# Review of a minibinder for a pentapeptide repeat protein

The target was a pentapeptide repeat-containing protein from an Actinomycetes bacterium, possibly a single domain of it.

Target sequence: MDSSIDLNGGQLASRDFSGADLSNADLSSSNLWRANLCEVDLSGANLCRAFLCEVDLTGANLSNADLSGADLWSANLTGANLSGATLTGANMSGSNLEGAILPHNFGKIDSWSAGAWPTTLWPEGYGPVS

Starting binder, 78 residues: ESELEEFLKELKRALERAKEMFKGNGDEELLKEFEDFIYSKAEQVVKHNPNASEEEIEKFRKEVKEAVKEAIKEIKSQ

A model of the two together, with the target as the first chain:
């Protein structure tokens, strides 16, 4: 009945998916370097261990997505919806999270950006400081 | 630890992922774009560290260039 798009392990660098409906897609372990995912629907998608370095996720819907172990180094997540997303072990160094909606218990993300380049841009009230 | 040293640690982590993700890719233009991305980020770090000595900056640039070139060579050889 229900079929999900399966792009597991895909070679998708620089591809343009802007505005696409990729809800519940399997993009785990895919190479999405510099892909355009602007305003994409990735709700419930599997992005486990995906390579999302320098990806454009501006305004994307990532609600309930699994980003465990994903590499988001220098990604643009401006205004993205990450509510309910799983970010365990994700690398958010240098990403832009301004205006993003973050998961409820955000603060256990493995980030290399506190005082280092690339500098992560956190939404108000977030970041690696204590 | 200086921001230059922290960038080098993050770069090496990212290059290990890149070798895995671009394995066997012979797309010269794509790999050049990735290489240029790294150099651009490295120079931004240099600009954000005006108190770093010229010797420290030179060592940093050399280490960045060597790490990237080694990774690209390894990607192409697979």
């Amino acid at each position: 009945m229900d079929s999900s798009i399966d792009l597991n392990g895909g070679q998708l660098a620089s591809r343009d998916f802007s505005g696409a409906d990729l809800s519940n897609a399997d993009l785990s372990s895919s190479n999405l370097w510099r892909a355009n995912l602007c305003e994409v629907d990735l709700s419930g998608a599997n992005l486990c261990r995906a390579f999302l370095c320098e990806v454009d996720l501006t305004g994307a819907n990532l609600s309930n997505a699994d980003l465990s172990g994903a590499d988001l180094w220098s990604a643009n997540l401006t205004g993205a919806n990450l509510s309910g997303a799983t970010l365990t072990g994700a690398n958010m160094s240098g990403s832009n999270l301004e205006g993003a909606i973050l998961p409820h218990n955000f603060g256990k993300i493995d980030s290399w950006s506190a005082g280092a380049w690339p500098t992560t841009l956190w939404p108000e009230g977030y970041g690696p400081v204590s | 630890e200086s921001e230059l040293e922290e960038f080098l640690k993050e770069l090496k982590r990212a290059l290990e992922r890149a070798k895995e993700m671009f394995k066997g890719n012979g797309d010269e233009e794509l790999l050049k774009e990735f290489e240029d991305f790294i150099y651009s980020k490295a120079e931004q770090v240099v600009k954000h560290n005006p108190n770093a000595s010229e010797e420290e900056i030179e060592k940093f640039r050399k280490e960045v260039k060597e790490a990237v070139k080694e990774a690209i060579k390894e990607i192409k050889s697979q």

The site lay in the target's loops, where aromatic W33, F51, W73 and W117 sat among polar residues such as N31, E54, S74 and N91. The binder met it with its first two helices. All structures were computed rather than measured, as was every verdict on whether an edit strengthened binding, weakened it or left it alone. Each mutant was built on, and compared with, the best design up to that point, called the working design.

1. N25E with F37W gave a better predicted binder, which became the working design. On helix 2, F37 had rested against target W33, C53, E54, W73 and S74. Tryptophan kept the W33, E54 and W73 contacts and added a hydrogen bond to E54, something phenylalanine's ring cannot donate. That bond plausibly helped, although E25, in the binder's loop, also began to graze target Q11.

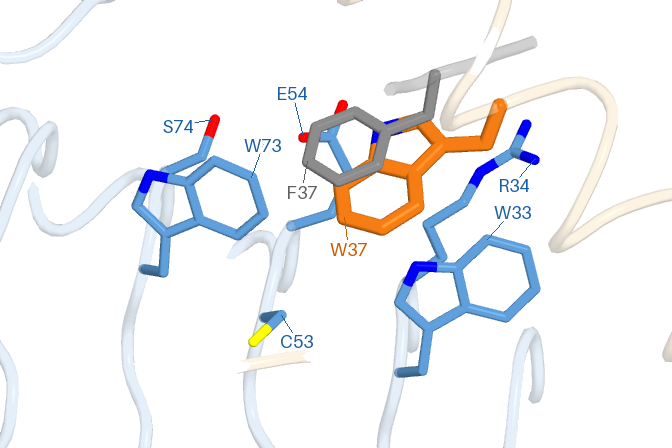
F37W beside target W33, E54 and W73, with the old side chain gray, the new one orange and target residues blue. Each close-up shows one of several predicted models, with close polar atoms joined by dashes; the discussion ignores those that don't recur across predictions.

2. F7Y with K41R made a poorer predicted binder. On helix 1, tyrosine lay against target W73 as phenylalanine had. On helix 2, arginine kept lysine's hydrogen bond to target S74 but gave up its salt bridge to E54 and traded W117 packing for P118. The lost charge pairing may have contributed.

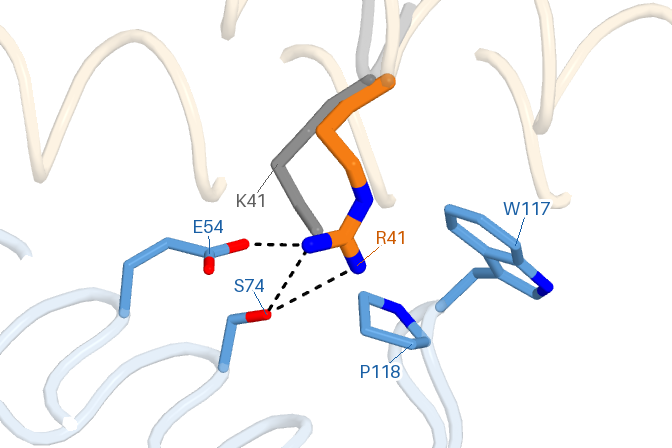
K41R with target E54, S74, W117 and P118.

3. The mutant with M21A and I38L was a better predicted binder, and both edits were carried forward. Alanine on helix 1 gave up methionine's contact with target S29 but still touched N31 and F51. L38 on helix 2 reached target W73, which I38 had not steadily done. Binder A18 and W37 also gained contacts with target F51 and C53 respectively, suggesting a closer fit.

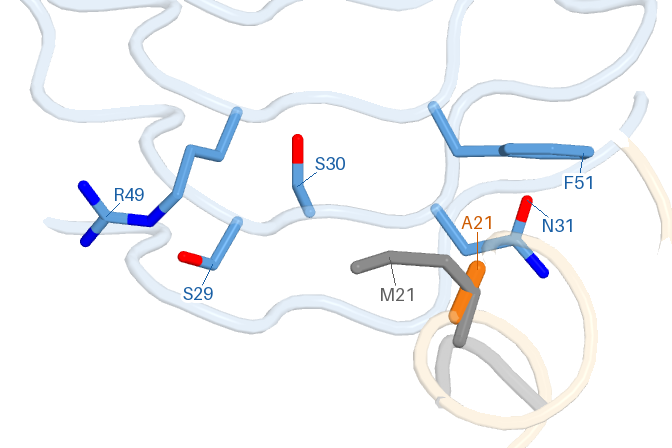
M21A with target S29, N31 and F51.

4. A18L and K41H produced a far poorer predicted binder. Leucine still met target F51, but histidine exchanged the hydrogen bond to target S74 for packing on P118. Binder F22 also came away from target W33 and F51. Crowding by the larger leucine or the missing hydrogen bond could have been responsible.

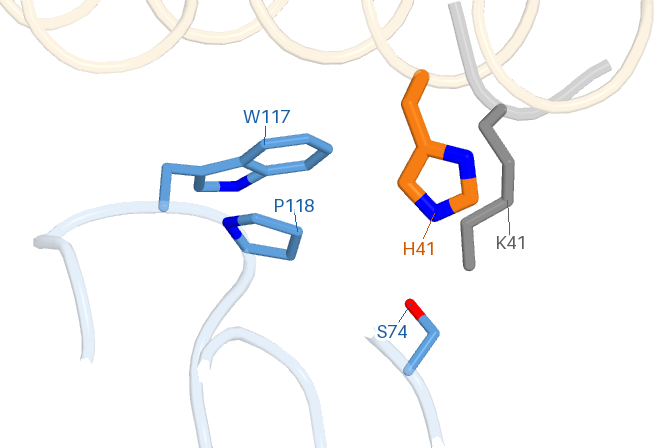
K41H with target S74, W117 and P118.

5. With F34Y and K41R, the design was a poorer predicted binder. Tyrosine on helix 2 kept phenylalanine's contacts with target W33 and F51, and arginine kept the bond to target S74. Elsewhere, binder F22 lost target N31 while A21 gained a backbone hydrogen bond to it. These small shifts did not explain the decline.

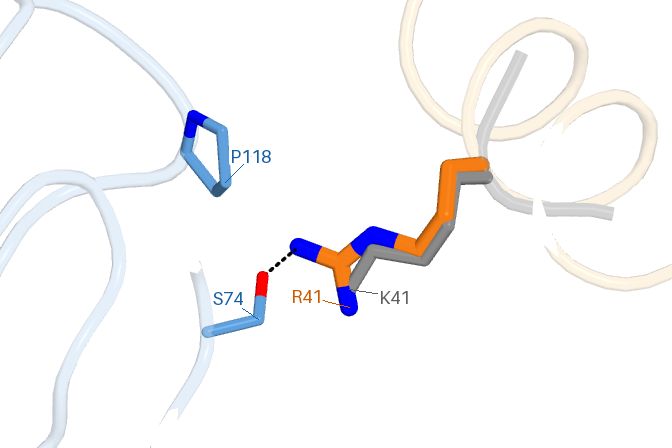
K41R with target S74 and P118.

6. A18G plus L30K yielded a poorer predicted binder. Without alanine's methyl group, position 18 only brushed target F51. Leucine on helix 2 had covered target A13 and W33, whereas lysine retained only A13. Both edits thinned the hydrophobic packing, and glycine may also have loosened helix 1.

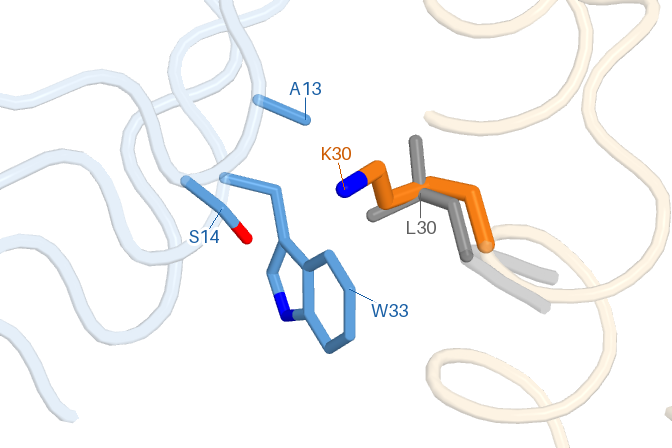
L30K with target A13, S14 and W33.

7. A14K with F34S resulted in a far poorer predicted binder. A14 had sat against target W73, and F34 against target W33 and F51. The mutant could not be placed reliably, so its contacts were unknown. Putting a charge beside one aromatic patch while removing a ring from another probably undermined the interface.

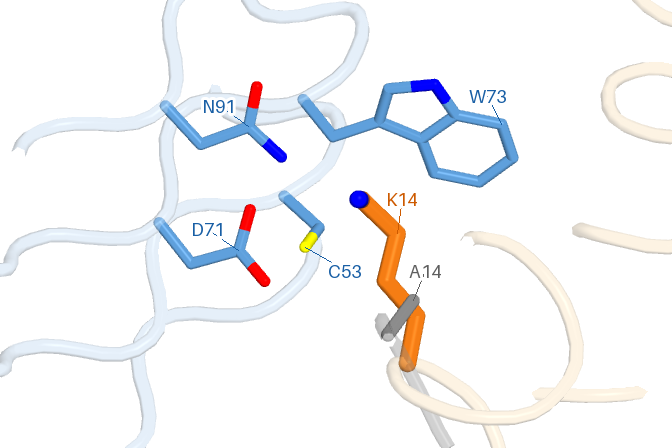
A14K with target C53, D71, W73 and N91.

8. Combining L11W and V45K gave a far poorer predicted binder. Position 11 on helix 1 only skimmed target W73 before and after, and lysine on helix 2 touched target W117 as valine had. However, binder E10 lost its hydrogen bond to target N91, and L38 left target W73. The bulky tryptophan may have disturbed the binder's own packing.

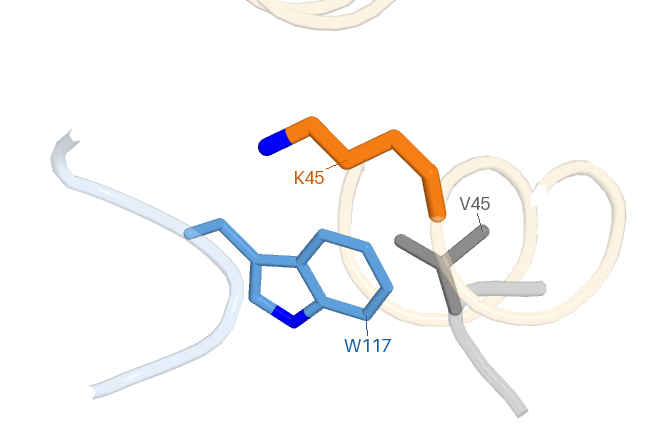
V45K with target W117.

9. The L30Y and V45I mutant was a far poorer predicted binder. Tyrosine kept target A13 but swapped W33 for S14, while isoleucine stayed on target W117. Binder A21 lost its backbone hydrogen bond to target Q11. As with L30K, position 30 had left target W33, hinting that this contact mattered.

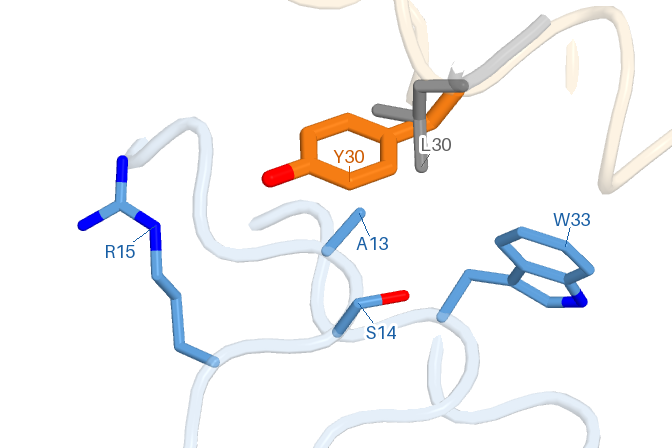
L30Y with target A13, S14 and W33.

10. F7Y paired with A21R was a poorer predicted binder. F7 had touched target W73 and W117, but tyrosine held only W73. Arginine added hydrogen bonds to the backbone of target S29 and R49, yet brought its positive charge close to that of R49. Binder R17 also lost its bond to that residue's backbone. Repulsion may have offset the new bonds.

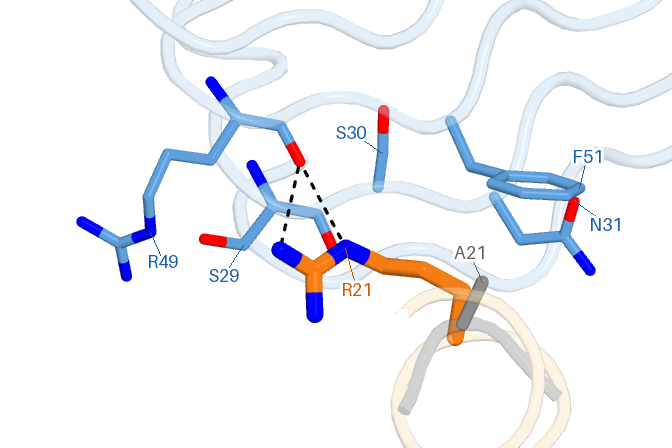
A21R with target S29, N31, R49 and F51.

11. A14V, E33D and Q44E together made a better predicted binder, which took over as the working design. Valine extended alanine's contact with target W73 to F51 as well. On helix 2, D33 stayed against target W33, and E44 grazed target W117, where glutamine had made no steady contact. Filling the space between two aromatic rings was the likeliest benefit, though valine was never tested alone.

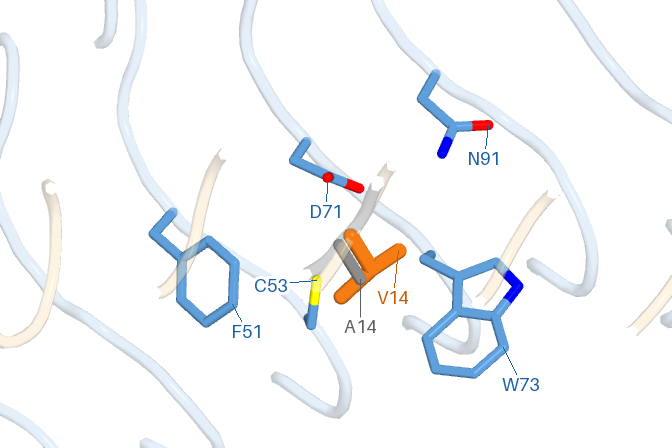
A14V with target F51 and W73.

12. F22L with F34Y left a far poorer predicted binder. F22 on helix 1 had spanned target N31, W33 and F51, and the smaller leucine missed W33. Y34 preserved its predecessor's contacts, but binder E10 and A21 lost hydrogen bonds to target S93 and N31 respectively. Position 22 may have needed its ring, although F34Y had already appeared in one poorer mutant.

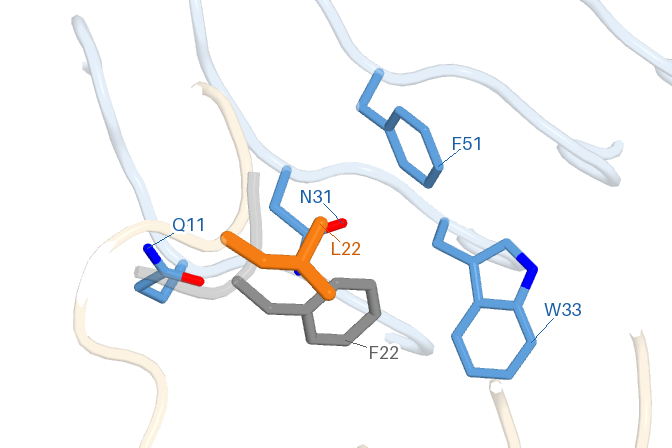
F22L with target N31, W33 and F51.

13. A mutant carrying A18T, E25L and F34Q was a far poorer predicted binder. Threonine made only glancing contact with target F51, and glutamine lost F51 while keeping target W33. L25 settled against target Q11, but the backbone bond from binder K23 to Q11 disappeared. Two polar replacements beside target F51 probably cost more than the loop gained.

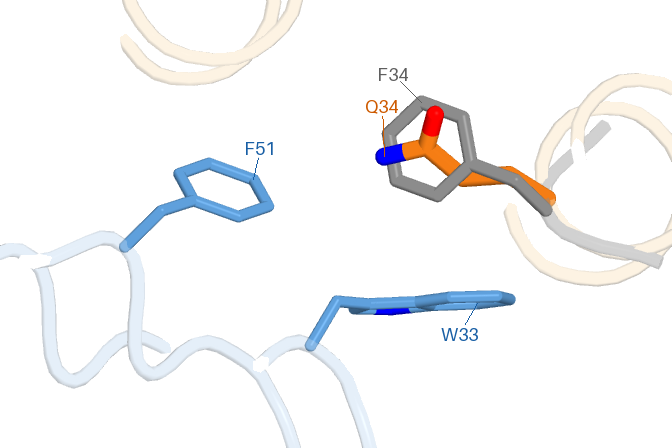
F34Q with target W33 and F51.

14. L30I and V45A gave a comparable predicted binder, so the working design stayed. Isoleucine held both target A13 and W33, unlike lysine or tyrosine, and alanine still reached target W117. Binder E10 lost its bond to target S93 and L38 its contact with target W73, at no evident net cost.

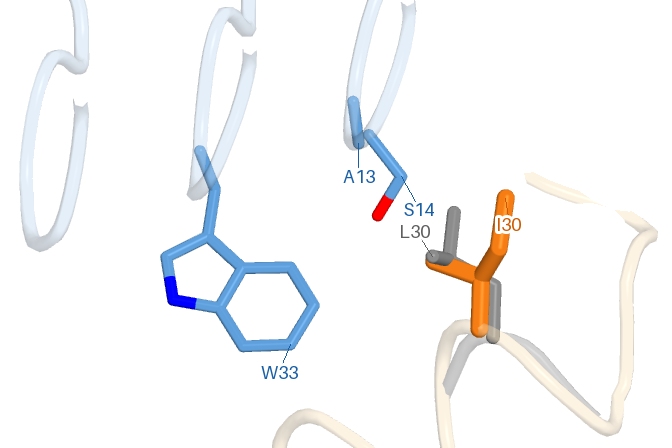
L30I with target A13, S14 and W33.

15. With E10Q and K76R, the mutant was neither a better nor a poorer predicted binder and was not kept. Glutamine on helix 1 reproduced glutamate's hydrogen bonds to target N91 and S93 and added packing against W73, suggesting that the charge was dispensable. Position 76, on helix 3, had no steady target contact in either form.

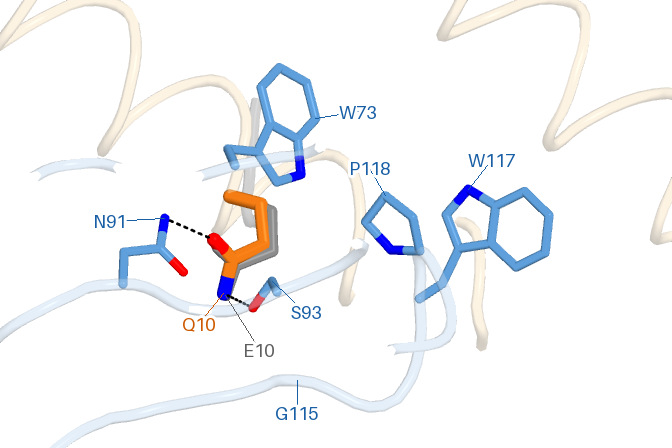
E10Q with target W73, N91 and S93.

16. E10Q with V45A was also a comparable predicted binder and was set aside. This time glutamine bonded to target S93 but not N91, and alanine only brushed target W117. Binder L38 again left target W73. The tolerance of these losses suggested that this end of the interface had some slack.

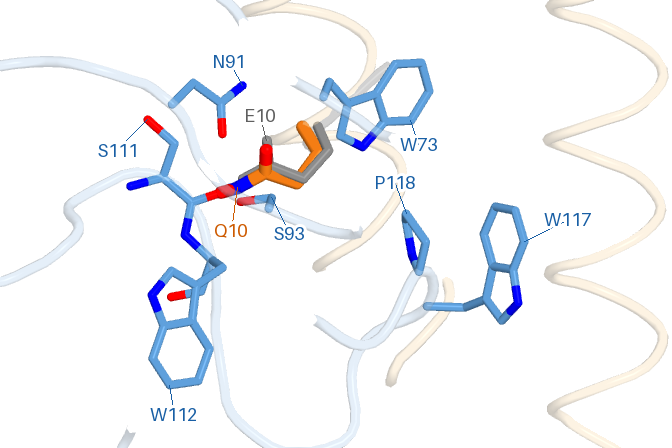
E10Q with target W73, N91 and S93.

17. F22Q and W37N made a far poorer predicted binder. Glutamine kept target W33 but lost N31 and F51. Asparagine preserved the hydrogen bond to target E54 while giving up tryptophan's packing on W33, R34, C53 and W73. A new salt bridge from binder D33 to target R34 apparently could not make up for two missing aromatic side chains.

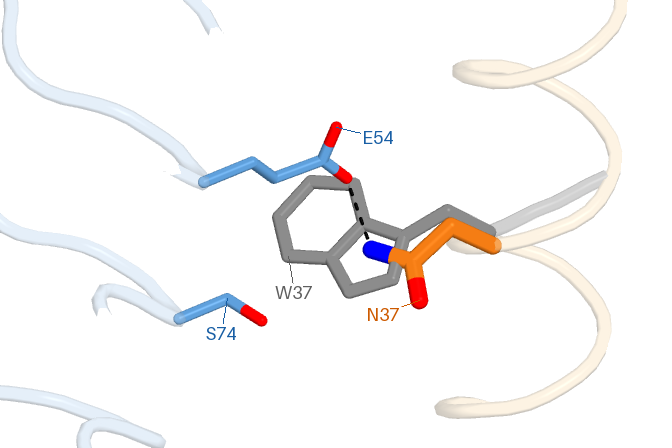
W37N with target E54 and S74, the old binder overlaid on the new pose.

18. R17Y with F22V produced a far poorer predicted binder. On helix 1, tyrosine kept arginine's contact with target F51 and its bond to the G69 backbone, added packing on G69 and D71, and removed the like charge near target R49. Valine, however, lost target W33, as L22 had. The loss at position 22 seemed the likelier cause, leaving the effect of R17Y unresolved.

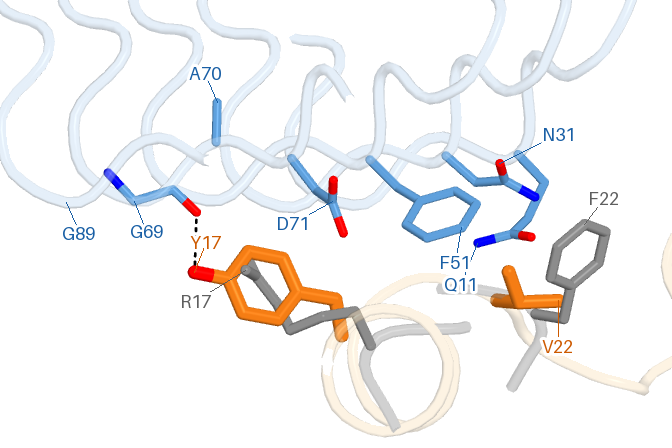
R17Y and F22V with target N31, F51, G69 and D71.

The best design was mutant 11, a far better predicted binder than the start, with a confidently modelled interface. It carried A14V, M21A, N25E, E33D, F37W, I38L and Q44E.

Final sequence: ESELEEFLKELKRVLERAKEAFKGEGDEELLKDFEDWLYSKAEEVVKHNPNASEEEIEKFRKEVKEAVKEAIKEIKSQ

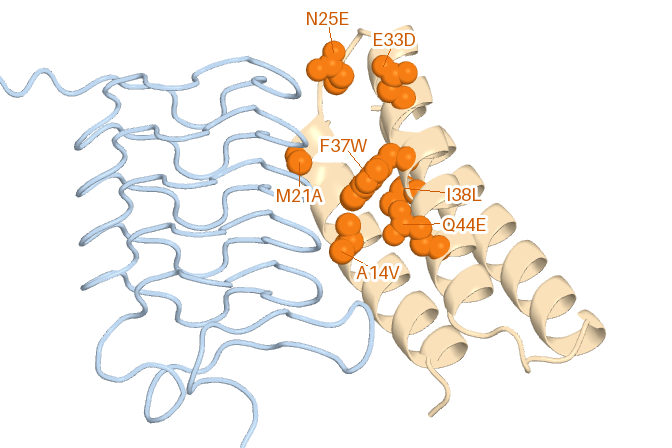
The final complex, with the target pale blue, the binder pale orange and side chains that differ from the start shown as orange spheres.

The predictions favored hydrophobic cover for the target's aromatic residues, though edits always came in groups and single contributions remained inferences. Binder F22 and F34 covered target W33 and F51, while W37 spanned target W33 and W73 and hydrogen-bonded to E54. Around them, the preferred side chains were valine at binder position 14, alanine at 18 and 21, leucine or isoleucine at 30, and leucine at 38. Toward target W117, the predictions favored F7 and accepted valine or alanine at 45. For polar contacts, they supported lysine at 41 for target S74, and either glutamate or glutamine at 10 for target N91 and S93.

Changes to avoid, on the same predictions, were smaller or more polar side chains at binder positions 22, 34 and 37, tyrosine at 7 or 30, tryptophan at 11, and extra positive charge at 14, 21, 30 or 45. New polar contacts did not rescue mutants that lost packing on the target's aromatic rings.